The surface we are looking at belongs to a bacterial DUF192 domain-containing protein. On one side is an N-terminal helix rich in phenylalanine and leucine. A second helical patch fills the middle, and beyond it lie loops that mix aromatic rings with charged side chains. Every structure and outcome here is a prediction, with no binding measurement behind it.

The target sequence: MNFFQTFLLLWLVGPLLQAGGLAKLTIGDHALVVELATEPQEQVNGLMNRASLNADHGMLFIFPQPKQAYFWMHNTSIPLDVAFLDPDGTILEILPLVPFEEKRVVSKSSQVAYAIETNRDWFASRNIKAGDQVKGLPRN

The starting minibinder, 73 residues long: SDSVFEELLDSDNPEILKLTMYFDLVIDRMPEPEKMKKEADKLLKEKRKKYGDNLTVEQVAEVFEEVYEKYKQ

In silico complex, binder last:
């Protein structure tokens, strides 16, 4: 069985369903509605091939174990930021994601248990920074 | 870095990069992700010795499939 070669041939069929459930996250007084990306296929696809993302919407990536996380913007036209979170939901760092950039953006930390993609400047315009706590995260 | 696996995570070939990122996410759900990553790196080095430094996406996929099949218990 050619699991990874089948992935190459069928990856264009990739997101055959809407993302899993939705969750509401809270950071201070600010709410964000996120699509959940829990499976490897959902996570590798992210927000590719989307024309837009609603203003207070995002995508929450849930990793089964803390890791060094990385993101790329292949086929991704929406200007985004990514926040990397530790297992306790504390924001470790926030980095910009440049549309169509195919070089990966890599977390400095190896303790990343969650990542949140938002529209560019969503965090900054709300004065959200490293050290802030995200509430409402699904159990890991 | 001496790691071919890490080099592929910076590949200019989008198909290789996507495949390598996918493998990395798949192994995170398995019991021994670091051991699988090291095994993949070893096999990638062997493929390079045989076929040259510029492996095709199919040759990389063969390595990842071999590692996956070994550990998928």
């Amino acid at each position: 069985m050619n699991f990874f070669q089948t992935f190459l041939l069928l990856w264009l069929v990739g997101p055959l369903l809407q993302a899993g459930g939705l969750a509401k996250l809270t950071i201070g007084d600010h709410a964000l509605v996120v699509e959940l990306a829990t499976e490897p296929q959902e996570q590798v696809n992210g927000l590719m091939n989307r024309a837009s993302l609603n203003a207070d919407h995002g995508m929450l990536f849930i990793f089964p174990q803390p890791k060094q996380a990385y993101f790329w913007m292949h086929n991704t036209s929406i200007p985004l930021d990514v926040a990397f979170l530790d297992p306790d939901g504390t924001i470790l760092e926030i980095l910009p994601l440049v549309p169509f950039e195919e070089k990966r953006v890599v977390s400095k930390s190896s303790q990343v248990a969650y990542a949140i993609e938002t529209n560019r400047d969503w965090f900054a315009s709300r004065n959200i920074k490293a050290g802030d706590q995200v509430k409402g995260l699904p159990r890991n | 870095s001496d790691s071919v696996f890490e080099e592929l995570l910076d590949s200019d070939n989008p198909e290789i990069l996507k495949l390598t990122m996918y493998f990395d996410l798949v192994i995170d759900r398995m019991p021994e992700p670091e051991k699988m990553k090291k095994e993949a790196d070893k096999l990638l080095k062997e493929k390079r010795k045989k076929y040259g430094d510029n492996l095709t996406v199919e040759q990389v996929a063969e390595v990842f499939e071999e590692v996956y099949e070994k550990y998928k218990q």

The binder lays its second helix across this surface, while its first helix meets the loops and its fourth meets the target's N-terminus. Each step makes replacements in the best binder so far, which we call the reference.

## Step 1: K18V/A61W

With K18V/A61W, the modelled interaction stays about the same, so we keep the starting design. Valine retains the lysine's contacts with target F7, W11 and W72 but loses V44. Where alanine only grazed the target, tryptophan reaches F3, F4 and F7. A gain and a loss may be cancelling, or both may matter little.

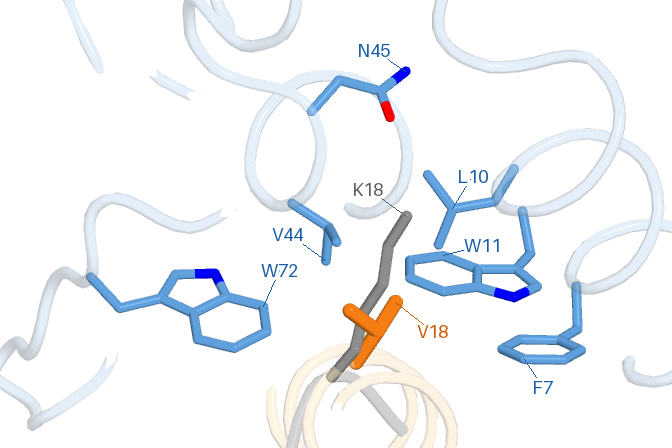
K18V, with the old side chain in gray, the new in orange, and target residues including F7, W11, V44 and W72 in blue. Each close-up shows one of several predicted models, with close polar atoms joined by dashes; only those that persist from model to model count as bonds in the text.

## Step 2: E69D

E69D leaves the modelled interaction essentially unchanged and is not kept. Neither acid makes a lasting contact from this spot on the fourth helix, which probably explains why length matters so little.

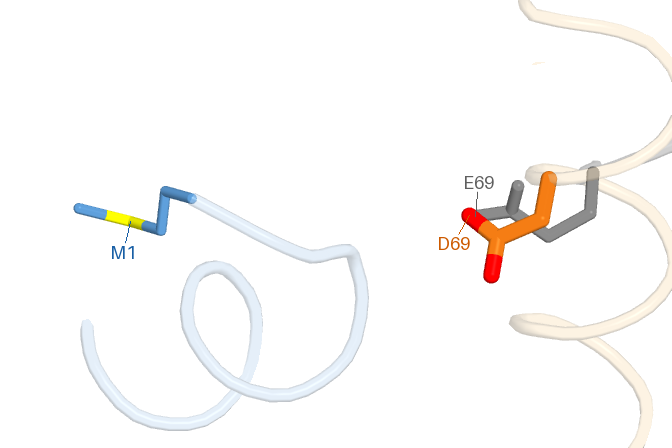
E69D, shown with target M1.

## Step 3: L9A/E65Q

L9A/E65Q weakens the modelled interaction and is dropped. In the reference, binder L9 rests against target Y70 and R104, while binder E65 hydrogen-bonds to the backbone of target F3 and F4. The variant cannot be placed reliably. Lost nonpolar bulk or lost charge could be responsible.

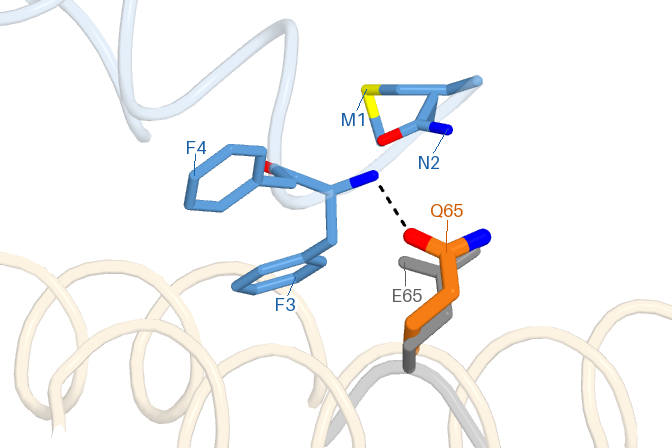
E65Q beside target M1, N2, F3 and F4.

## Step 4: D10R/E62R

After D10R/E62R, the modelled interaction is about as strong as before, and the reference stands. Binder position 10 trades a salt bridge with target R104 for two neighbouring positive charges, while position 62 stays out of steady contact. That salt bridge seems dispensable here, perhaps because water screens the charges.

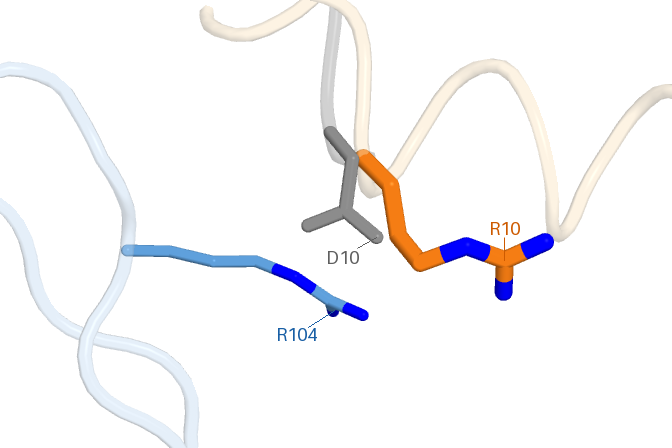
D10R next to target R104.

## Step 5: M21F

M21F makes no real difference to the modelled interaction, so methionine stays. It touches target Y70 and W72, whereas phenylalanine touches W72 and R104. The site apparently accepts either hydrophobic side chain.

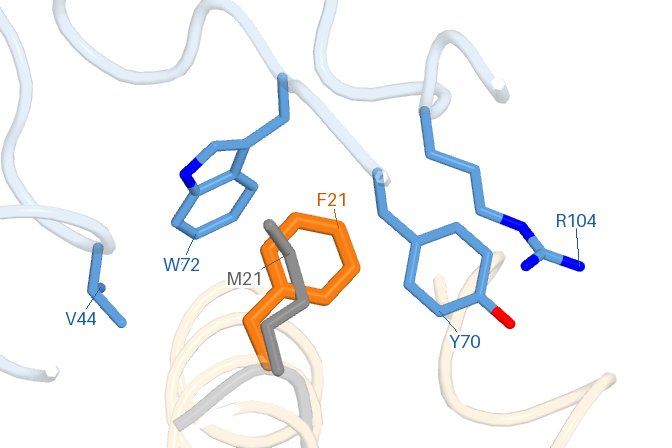
M21F among target V44, Y70, W72 and R104.

## Step 6: M21W/D24V

Now take M21W/D24V: the modelled interaction gets much weaker, and we discard the pair. No dependable arrangement emerges, so we reason from the reference. Valine cannot reproduce binder D24's salt bridge to target K67 or its hydrogen bond to Y70, and tryptophan may be too bulky for methionine's place against target Y70 and W72.

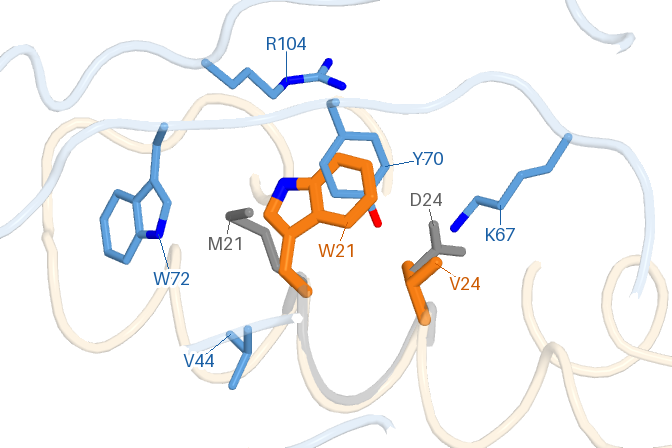
M21W/D24V laid onto the earlier design's pose, with target K67, Y70, W72 and R104.

## Step 7: K18M/E65D

With K18M/E65D, the modelled interaction gets much stronger, and this becomes the reference. Methionine meets the same target residues as lysine, F7, W11, V44 and W72, but brings no charge into that oily cluster.

At binder position 65, aspartate keeps glutamate's hydrogen bonds to the backbone of target F3 and F4 and adds Q5. The first turn of a helix has free amide groups, which a short acidic side chain can cap well. Both explanations are plausible, and we cannot divide the credit.

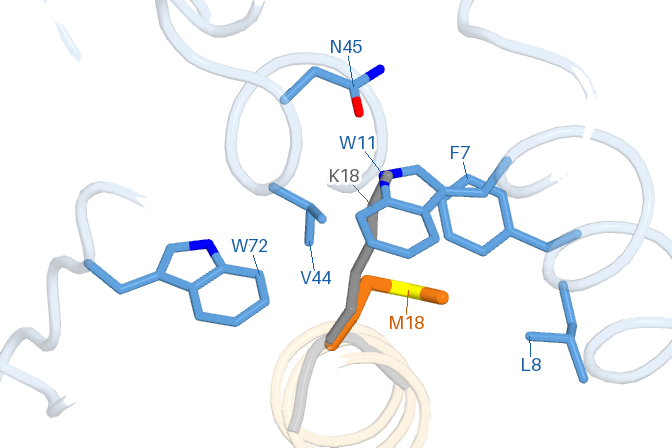
K18M amid target F7, W11, V44 and W72.

## Step 8: M18Q/F64Y

M18Q/F64Y makes the modelled interaction much weaker and is set aside. Glutamine keeps methionine's neighbours, and tyrosine still touches target F4, so these contacts alone do not explain the drop. Both replacements put polar groups against nonpolar surface, where shedding water may be costly.

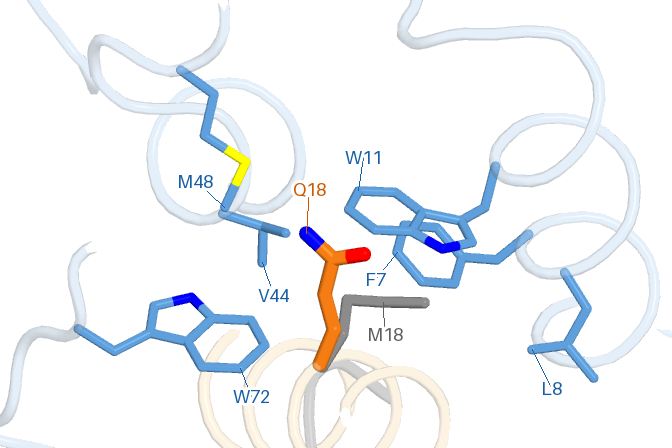
M18Q with target F7, W11, V44 and W72.

## Step 9: A61L

For A61L, the modelled interaction holds roughly level, and alanine remains. Leucine extends this position's reach from target Q5 to F4 and L8 as well. However, binder L19 loses target F4 and binder V57 loses target L8, so the packing may simply be redistributed.

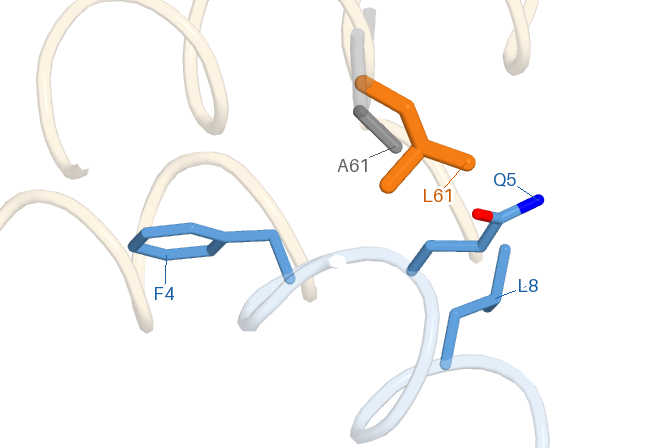
A61L alongside target F4, Q5 and L8.

## Step 10: P14E/Y68A

P14E/Y68A gives a far weaker modelled interaction, and neither replacement is kept. Proline sat against target W72 and H74; glutamate hydrogen-bonds to H74 but leaves W72. Tyrosine covered target F3 and F4, whereas alanine scarcely reaches F4. Either loss of ring contact could outweigh the new hydrogen bond.

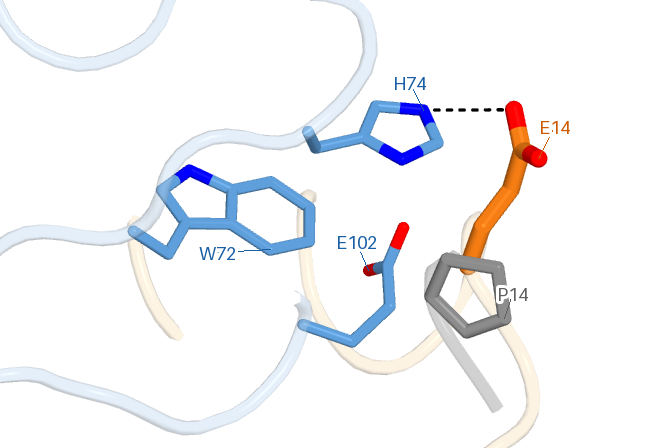
P14E near target W72, H74 and E102.

## Step 11: M18V/Y68F

Under M18V/Y68F, the modelled interaction weakens, so the reference holds. Valine still meets target F7, W11, V44 and W72, and phenylalanine still meets F3 and F4. The short, branched valine may fill its site less well than methionine, though the missing tyrosine hydroxyl could also matter.

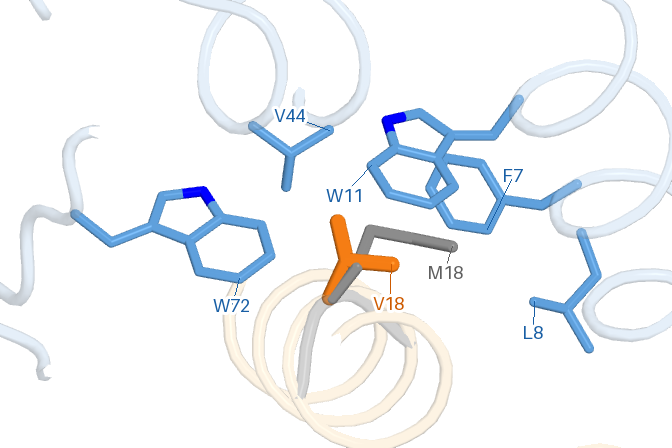
M18V among target F7, W11, V44 and W72.

## Step 12: D28Y

D28Y greatly strengthens the modelled interaction and joins the reference. Tyrosine gives up aspartate's salt bridge with target K67, yet still lies against that lysine and keeps the backbone hydrogen bond to target Q65. Lysine has a long hydrocarbon stem, which may suit an aromatic ring. Binder R29 also gains a salt bridge with target E39, so some benefit may be indirect.

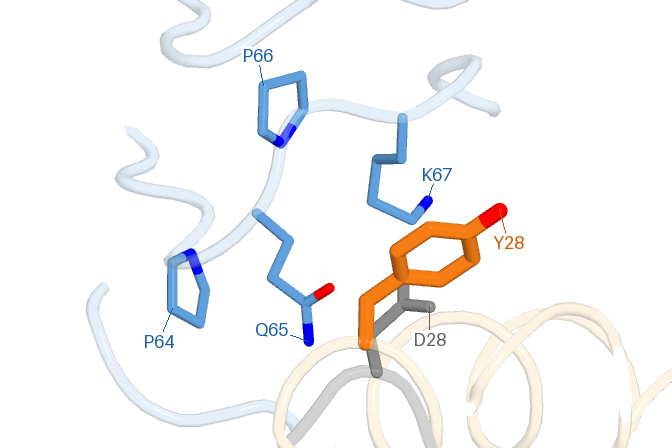
D28Y beside target P64, Q65, P66 and K67.

## Step 13: L9E

With L9E, the modelled interaction gets far weaker, and leucine stays. Glutamate keeps the backbone hydrogen bond to target R104 and adds a salt bridge to it, but abandons leucine's contact with target Y70. Nonpolar cover for that ring seems worth more than a charge pair, which would also fit the alanine in step 3.

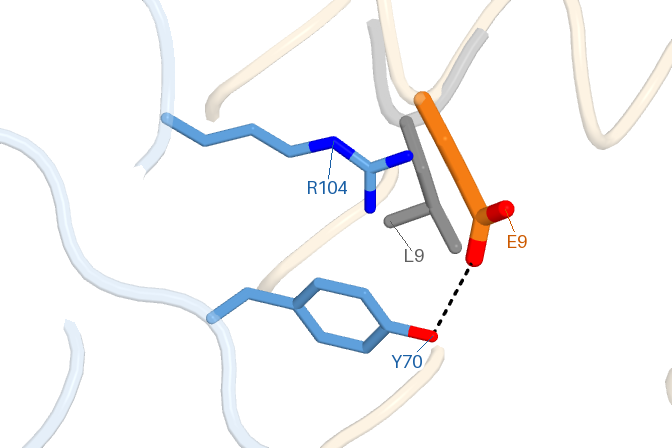
L9E with target Y70 and R104.

## Step 14: D10W/I27A

D10W/I27A yields a weaker modelled interaction and is not adopted. Tryptophan still touches target R104 but lacks aspartate's salt bridges to K103 and R104. Alanine loses isoleucine's faint contact with target Q65. Since arginine was tolerated at binder position 10 earlier, lost charge is a doubtful explanation by itself; tryptophan's bulk or isoleucine's role within the binder may contribute.

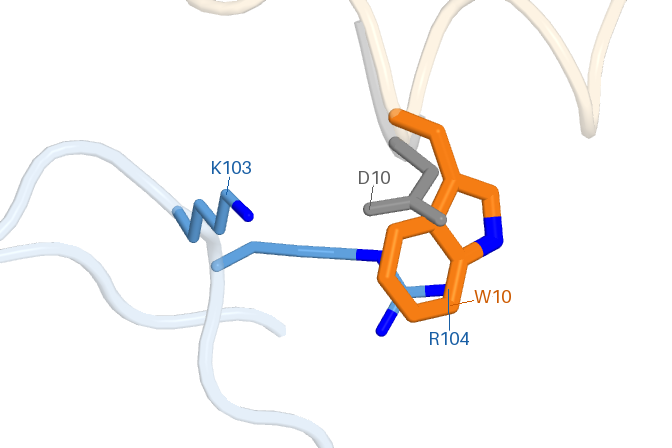
D10W next to target K103 and R104.

## Step 15: P14A/E15I

After P14A/E15I, the modelled interaction is much weaker, and we retain the reference. There, binder P14 contacts target W72 and E102, and binder E15 contacts target L12. The variant's placement is too uncertain to read new contacts. Proline may supply both packing and local rigidity, but its effect is not isolated.

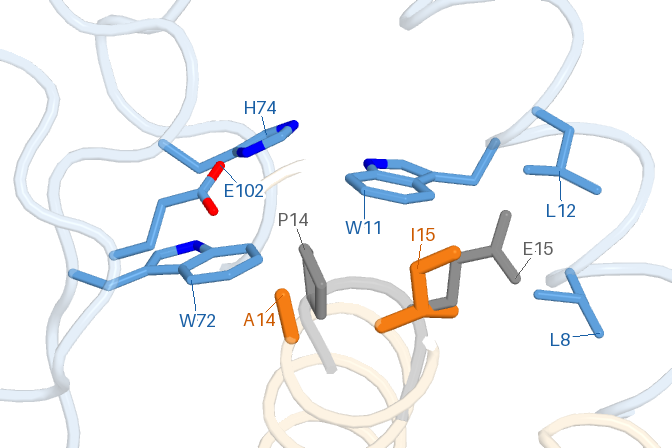
P14A/E15I laid onto the earlier design's pose, with target L12, W72, H74 and E102.

## Step 16: R29Y

R29Y makes the modelled interaction weaker, so arginine remains. Tyrosine preserves the hydrogen bond to the backbone of target T38 and the contacts with P40 and P64. It cannot form the salt bridge with target E39, which is the likeliest cost.

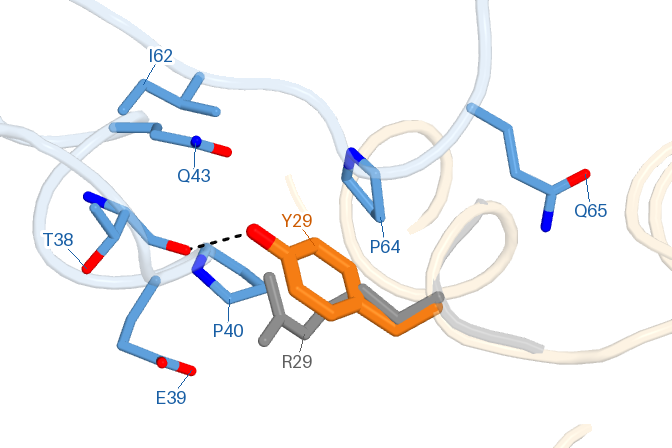
R29Y among target T38, E39, P40 and P64.

## The resulting design

The best design overall comes from step 12 and carries K18M/D28Y/E65D. Its modelled interaction is much stronger than the starting design's, and its interface is predicted with confidence.

Its sequence: SDSVFEELLDSDNPEILMLTMYFDLVIYRMPEPEKMKKEADKLLKEKRKKYGDNLTVEQVAEVFDEVYEKYKQ

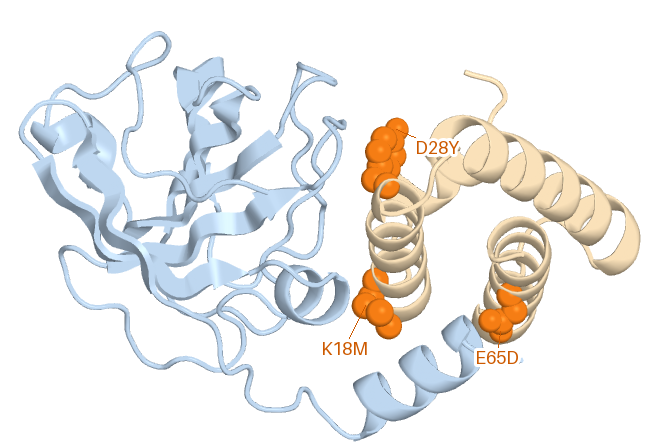
The whole final complex, with the target pale blue, the binder pale orange and side chains that differ from the start as orange spheres.

So what does this target want? Along the binder's second helix, the predictions favor a long, nonpolar side chain at 18 against target F7, W11 and W72, tyrosine at 28 against target K67, and arginine at 29 near target E39. On the flanks, they favor leucine at binder position 9 over target Y70, and a short acid at 65 capping the target's first helix. The evidence for 18 and 65 comes only from paired replacements, as does the case for keeping binder P14, D24, F64 and Y68. Binder Y22 spans both helical patches of the target, though it is never varied, and binder position 21 accepts methionine or phenylalanine.

The predictions argue against putting polar groups into the aromatic patches, trimming the side chains that cover them, or trading that cover for a salt bridge. Extra bulk at binder position 61 brings no evident gain.